Mutating a minibinder against a cupin protein

A tryptophan, followed by two histidines in a loop of the target, was the most distinctive residue of the site, which also took in neighbouring strands and the start of the chain. The target was a quercetin dioxygenase-like cupin family protein from Alphaproteobacteria, possibly a single domain of it. All structures here were modelled, so every effect on binding should be read as a prediction rather than a measurement.

Target sequence: MALAHAKPGEVIGLRDEQVGATRTAALVKTSSFEAVRLGVQAGREIPWHHVPKELTLFCISGDVVLRLETREIQLRAGDWVFLEGGARHALSAHVDSTLLLTIML

Starting binder, 70 residues: QNFYGFEAIHALQYQIYKADALGDEKMQKEVVKAYRKMLKEAEKSGDKDKVNFLKWLKEEYAEDFPEFRQ

The binder met the target with its first and third helices. Each variant was made from, and compared with, the best design so far, called the reference.

With serine in place of Phe53, in the binder's third helix, predicted affinity came out far behind the starting design. The phenyl ring had rested on the target's Ile46, Pro47 and His49, and without it no reliable complex emerged. Serine was probably too small and polar to cover that patch.

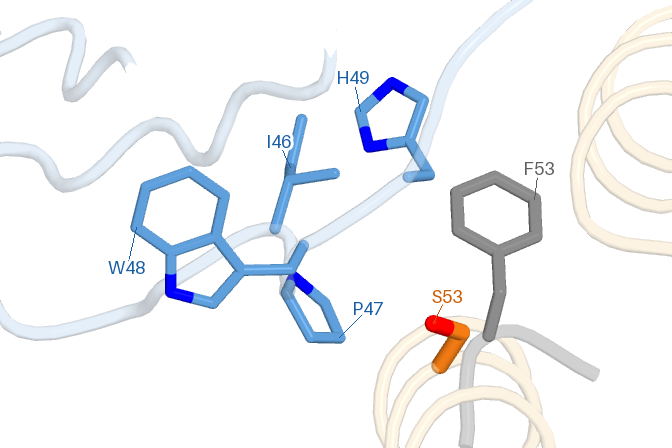
Serine in place of Phe53 beside target Ile46, Pro47 and His49, with the old side chain gray, the new one orange and target residues blue. These views use one predicted model apiece and draw its polar contacts as dashes; the text goes by what most predictions agree on, which may be fewer bonds.

Valine in place of Phe6, with isoleucine in place of Trp56, seemed to hurt predicted binding badly. Phe6, in the first helix, had lain against target His49 and His50. Trp56, in the third, had covered target Ile46 and Pro47 and hydrogen-bonded to the backbone of Glu45. The variant found no convincing placement, though the cost could not be divided between the two lost aromatics.

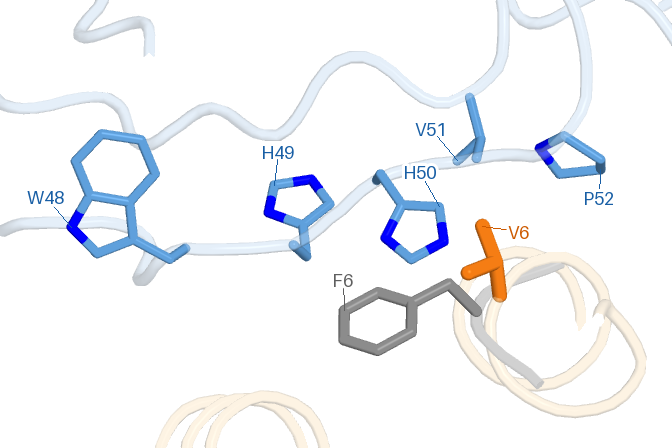
Valine in place of Phe6, laid onto the earlier pose, near target His49 and His50.

Judged against the reference, isoleucine in place of Tyr17 and glutamine in place of Ala21 conferred improved predicted binding. In the first helix, Ile17 kept the tyrosine's contacts with target Thr24 and Ala26 and exchanged Val36 for Ala25. Ala21 had only grazed target Leu3, whereas Gln21 reached Ala25 and hydrogen-bonded to the backbone of Ala26, as an amide can at an exposed strand edge. The binder's Tyr14 and Lys18 also gained backbone hydrogen bonds. Neither mutation could be credited alone, and both were carried forward.

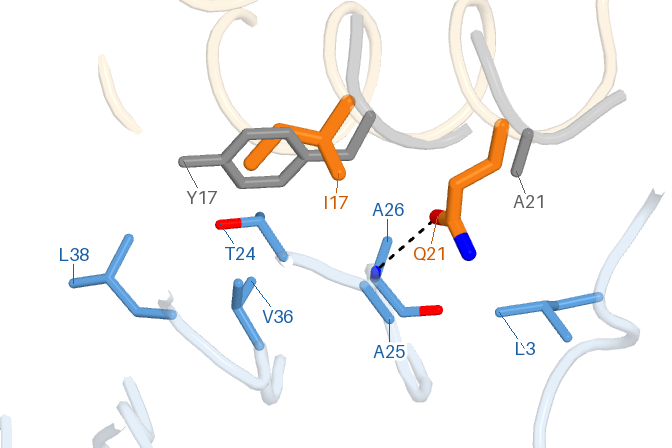
Isoleucine in place of Tyr17 and glutamine in place of Ala21, with target Leu3, Thr24, Ala25, Ala26 and Val36.

The variant with alanine in place of Gln13 was a keeper, predicted to bind better. Neither side chain at this first-helix position touched the target steadily, and hydrogen bonds from the binder's Tyr14 and Lys18 were lost, so contacts did not explain the gain. Alanine's preference for helices may have contributed. This became the reference.

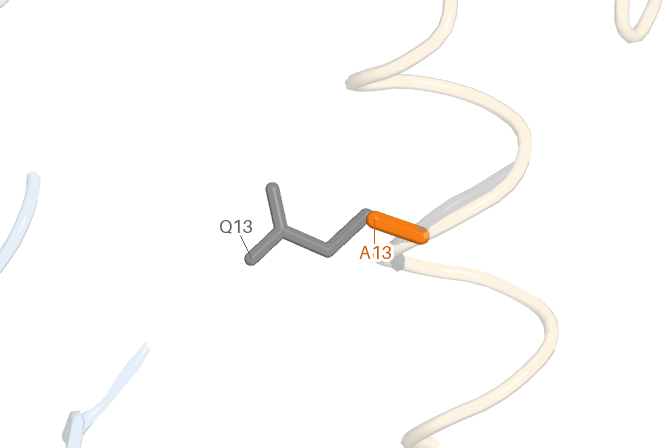
Alanine in place of Gln13, with no target residue close enough to draw.

The modelled affinity with leucine in place of Tyr14 came out behind the reference. The tyrosine had stretched across target Ala26, Val28, Lys29, Glu34 and Val36, hydrogen-bonding to the backbone of Val28 and Lys29. Leucine reached only Glu34 and Val36, the binder shifted, and its Ile17 slipped off Ala25 and Ala26. The tyrosine apparently helped hold the first helix in position.

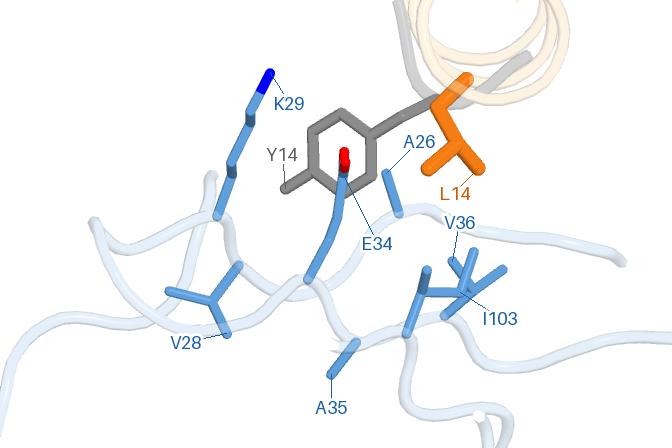
Leucine in place of Tyr14, with target Ala26, Val28, Lys29, Glu34 and Val36.

Phenylalanine in place of Ile9, with tryptophan in place of Phe53, appeared to weaken binding in the model. Ile9, in the first helix, had leaned on target His49, but Phe9 only brushed His49 and His50. Trp53 met the same target residues as Phe53. The extra bulk brought no new packing, and either mutation could have been responsible.

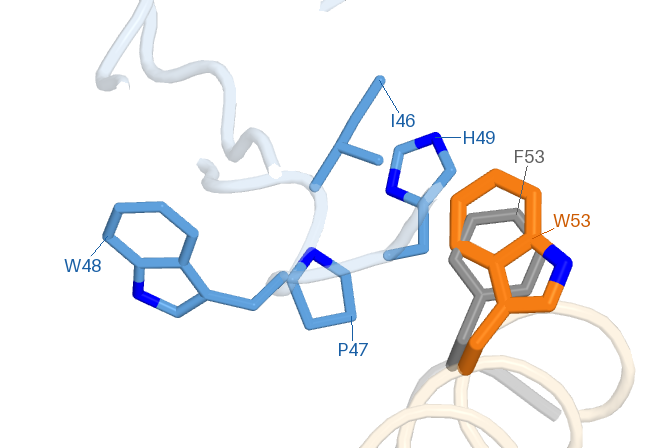
Tryptophan in place of Phe53, with target Ile46, Pro47, Trp48 and His49.

Judged against the reference, tyrosine in place of Phe53 conferred no real change in predicted binding. The ring still covered target Ile46, Pro47 and His49, and the added hydroxyl found no partner there. Elsewhere, the binder's Tyr14 and Lys18 picked up contacts with target His5, without evident benefit. Phe53 stayed.

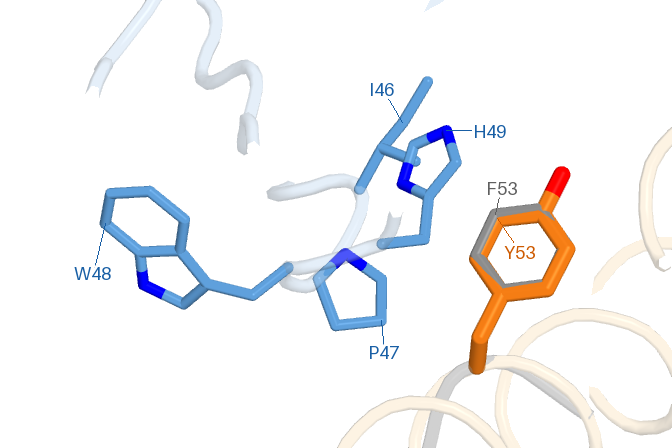
Tyrosine in place of Phe53, with target Ile46, Pro47, Trp48 and His49.

The variant with isoleucine in place of Phe53 was no gain and no loss in computed affinity, and was not kept. Isoleucine held on to target Pro47 and His49 but missed Ile46, and the binder's Ile9 lost His49. Set beside the serine result, this suggested that the position needed hydrophobic bulk more than an aromatic ring.

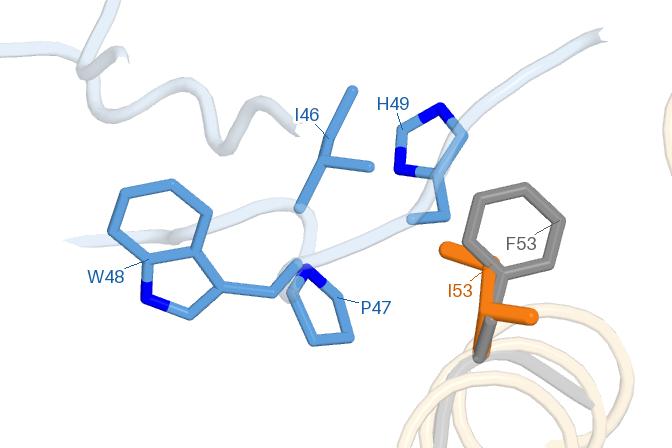
Isoleucine in place of Phe53, with target Ile46, Pro47, Trp48 and His49.

With tryptophan in place of Phe6, predicted affinity came out ahead. Phe6 had by now lost steady contact with the target, and the larger indole regained His49 and His50, plausibly because its broad face suited the histidine rings. The binder's His10 gained a hydrogen bond to the backbone of target His50 while leaving Pro52 and Ile103, and Ile9 came off His49. Trp6 entered the reference.

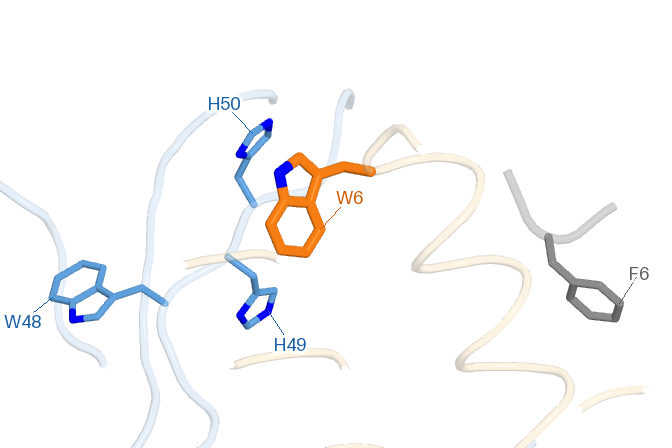
Tryptophan in place of Phe6, the old binder laid onto the new pose, with target Trp48, His49 and His50.

Glycine in place of Glu7, with histidine in place of Phe53, seemed to hurt predicted binding severely. Glu7 had merely skimmed target Pro52, while Phe53 had sat on Ile46 and His49. The variant yielded no dependable complex. A polar ring on that patch would fit the serine result, but glycine could also have loosened the first helix.

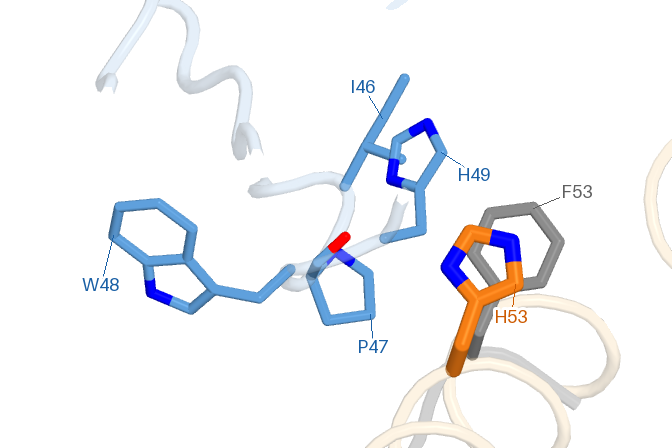
Histidine in place of Phe53, laid onto the earlier pose, near target Ile46, Pro47 and His49.

Judged against the reference, leucine in place of Tyr14 and asparagine in place of Gln21 conferred diminished predicted binding. Leu14 touched only target Glu34 and made none of the tyrosine's hydrogen bonds. Asn21 kept Ala25 and the bond to Ala26, trading the target's Leu3 backbone for that of Thr24. The binder's His10 also lost its bond to His50. Since Leu14 had already been costly alone, it was the likelier cause.

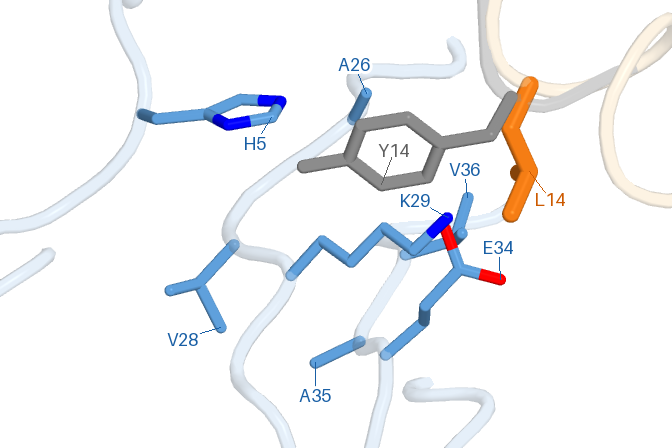
Leucine in place of Tyr14, with target His5, Val28, Lys29 and Glu34.

The variant with aspartate in place of Glu7 and aspartate in place of Glu59 was neither gain nor loss in the model. Position 7 still hardly reached target Pro52, and position 59, in the third helix, had no lasting contact either way. Shortening these peripheral acids left the charge unchanged, and the reference stood.

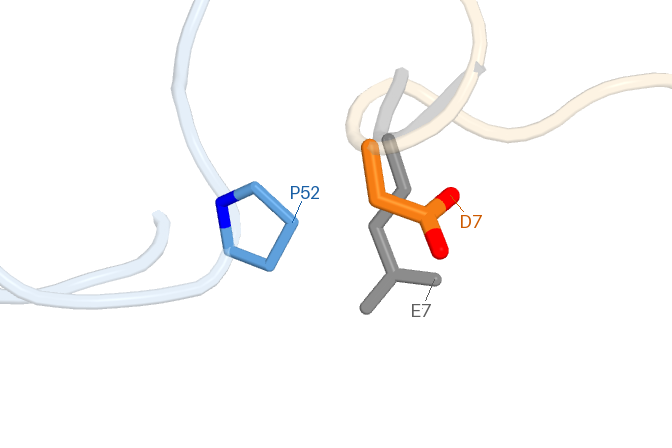
Aspartate in place of Glu7, beside target Pro52.

The computed affinity with leucine in place of Lys18 and phenylalanine in place of Tyr61 came out ahead of the reference. Leu18 gave up the lysine's hydrogen bond to target His5 but still packed there and added Ala26. Phe61, in the third helix, stayed against target Thr24 without the tyrosine's hydrogen bond. Nonpolar packing may have been worth more than those bonds, since polar groups must shed water to bind. Both mutations were adopted, their separate shares unknown.

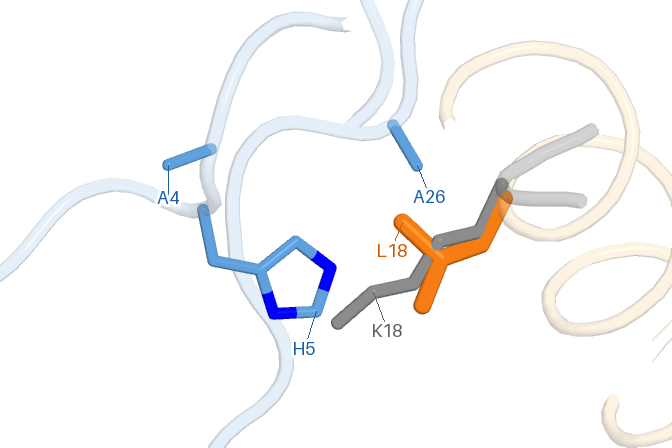
Leucine in place of Lys18, with target Ala4, His5 and Ala26.

Serine in place of Phe53, with glutamate in place of Phe61, appeared very damaging to predicted binding. The rings had contacted target His49 and Thr24 respectively, and the variant could not be placed with confidence. Ser53 alone had done as much earlier, so little was learned about Glu61.

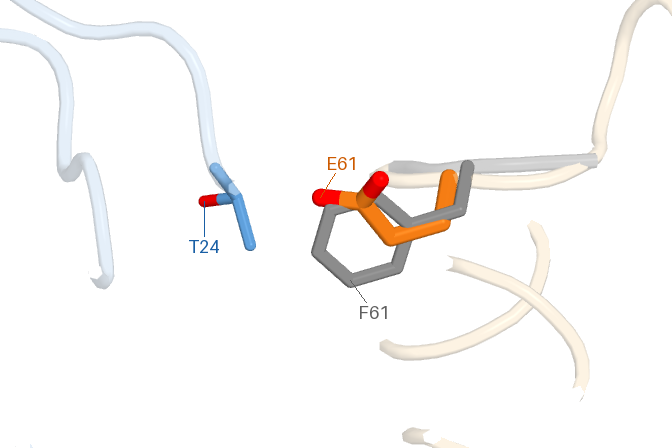
Glutamate in place of Phe61, laid onto the earlier pose, beside target Thr24.

Judged against the reference, threonine in place of Leu22 left predicted binding about the same. Leu22, at the end of the first helix, had no steady contact, and threonine only grazed target Ala2. The position seemed too marginal to matter, and leucine stayed.

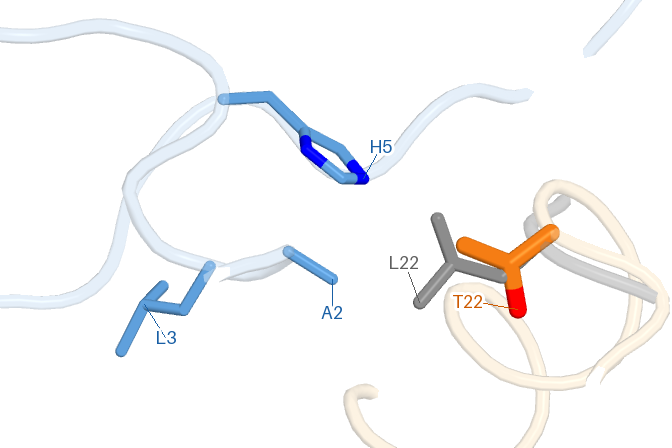
Threonine in place of Leu22, with target Ala2, Leu3 and His5.

The variant with phenylalanine in place of Tyr14 and arginine in place of Leu18 was dropped, being predicted to bind worse. Phe14 kept all the tyrosine's packing but, lacking the hydroxyl, lost the hydrogen bonds to target His5 and the backbone of Val28 and Lys29. Arg18 hydrogen-bonded to His5 but lost Ala26, much like the earlier lysine. Either change could have accounted for the decline.

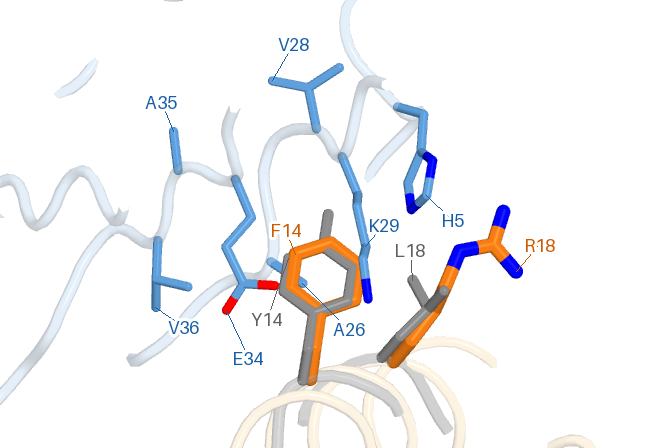
Phenylalanine in place of Tyr14 and arginine in place of Leu18, with target His5, Ala26, Val28 and Lys29.

With isoleucine in place of Gly23, modelled affinity came out even. Neither residue, in the loop after the binder's first helix, made steady contact with the target. The added hydrophobic side chain had nothing there to cover and was not retained.

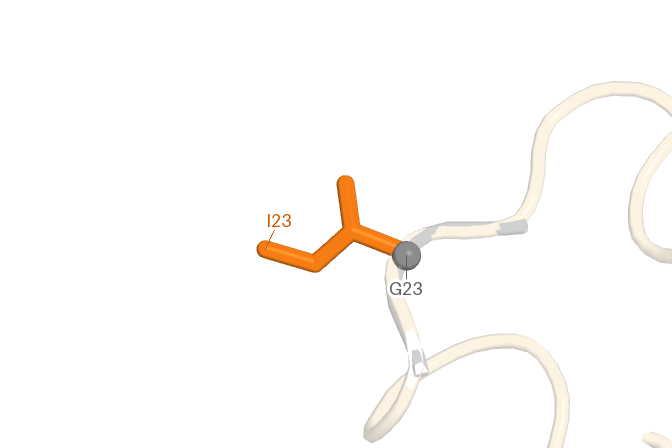
Isoleucine in place of Gly23, with no target residue close enough to draw.

Lysine in place of Glu7, with lysine in place of Leu22, seemed not to matter for predicted binding. Lys7 skimmed target Pro52 as glutamate had, and Lys22 came just within reach of Ala2. These edge positions appeared indifferent to charge, and the reference was unchanged.

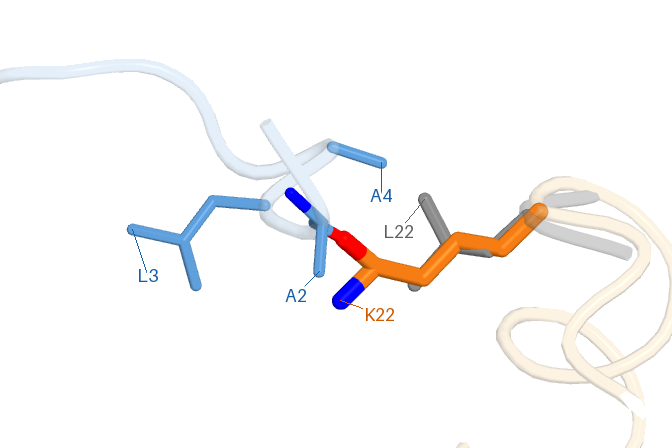
Lysine in place of Leu22, with target Ala2, Leu3 and Ala4.

The best design overall carried Trp6, Ala13, Ile17, Leu18, Gln21 and Phe61. It was predicted to bind far better than the start, with a confidently modelled interface.

Final binder: QNFYGWEAIHALAYQIILADQLGDEKMQKEVVKAYRKMLKEAEKSGDKDKVNFLKWLKEEFAEDFPEFRQ

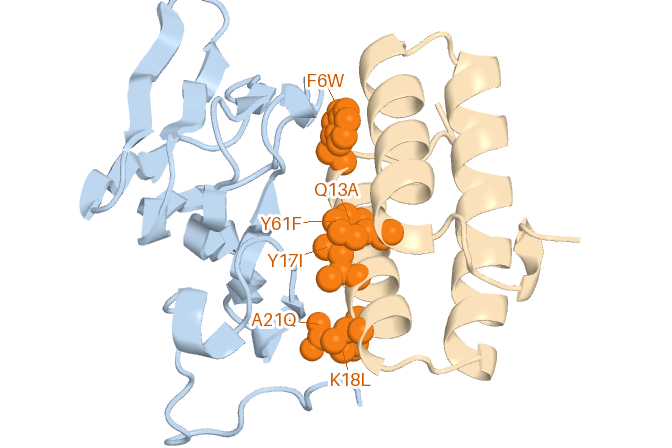
The final complex, with the target pale blue, the binder pale orange and side chains that differ from the start as orange spheres.

On the target's strands, the predictions favored tyrosine at binder position 14, its ring spread over Ala26, Val28, Lys29, Glu34 and Val36 and its hydroxyl free to hydrogen-bond. Around it they favored nonpolar side chains at 17, 18 and 61 against target His5 and Thr24 to Ala26, and glutamine at 21 to meet exposed backbone, although these arrived in pairs. Alanine was preferred at 13, without touching the target.

Along the target's Ile46 to His50, the predictions favored tryptophan at binder position 6 and a sizeable hydrophobic residue at 53, whether phenylalanine, tyrosine or isoleucine. The binder's Trp56 covered Ile46 and Pro47, and its His10 bonded to the His50 backbone. Its Asp49 and Glu60 formed salt bridges with target Arg88 and Arg44, though neither was tested. The predictions argued against small or polar residues at 53, replacing Tyr14, and shrinking the aromatics at 6 and 56 together, while positions 7, 22, 23 and 59 offered little to gain.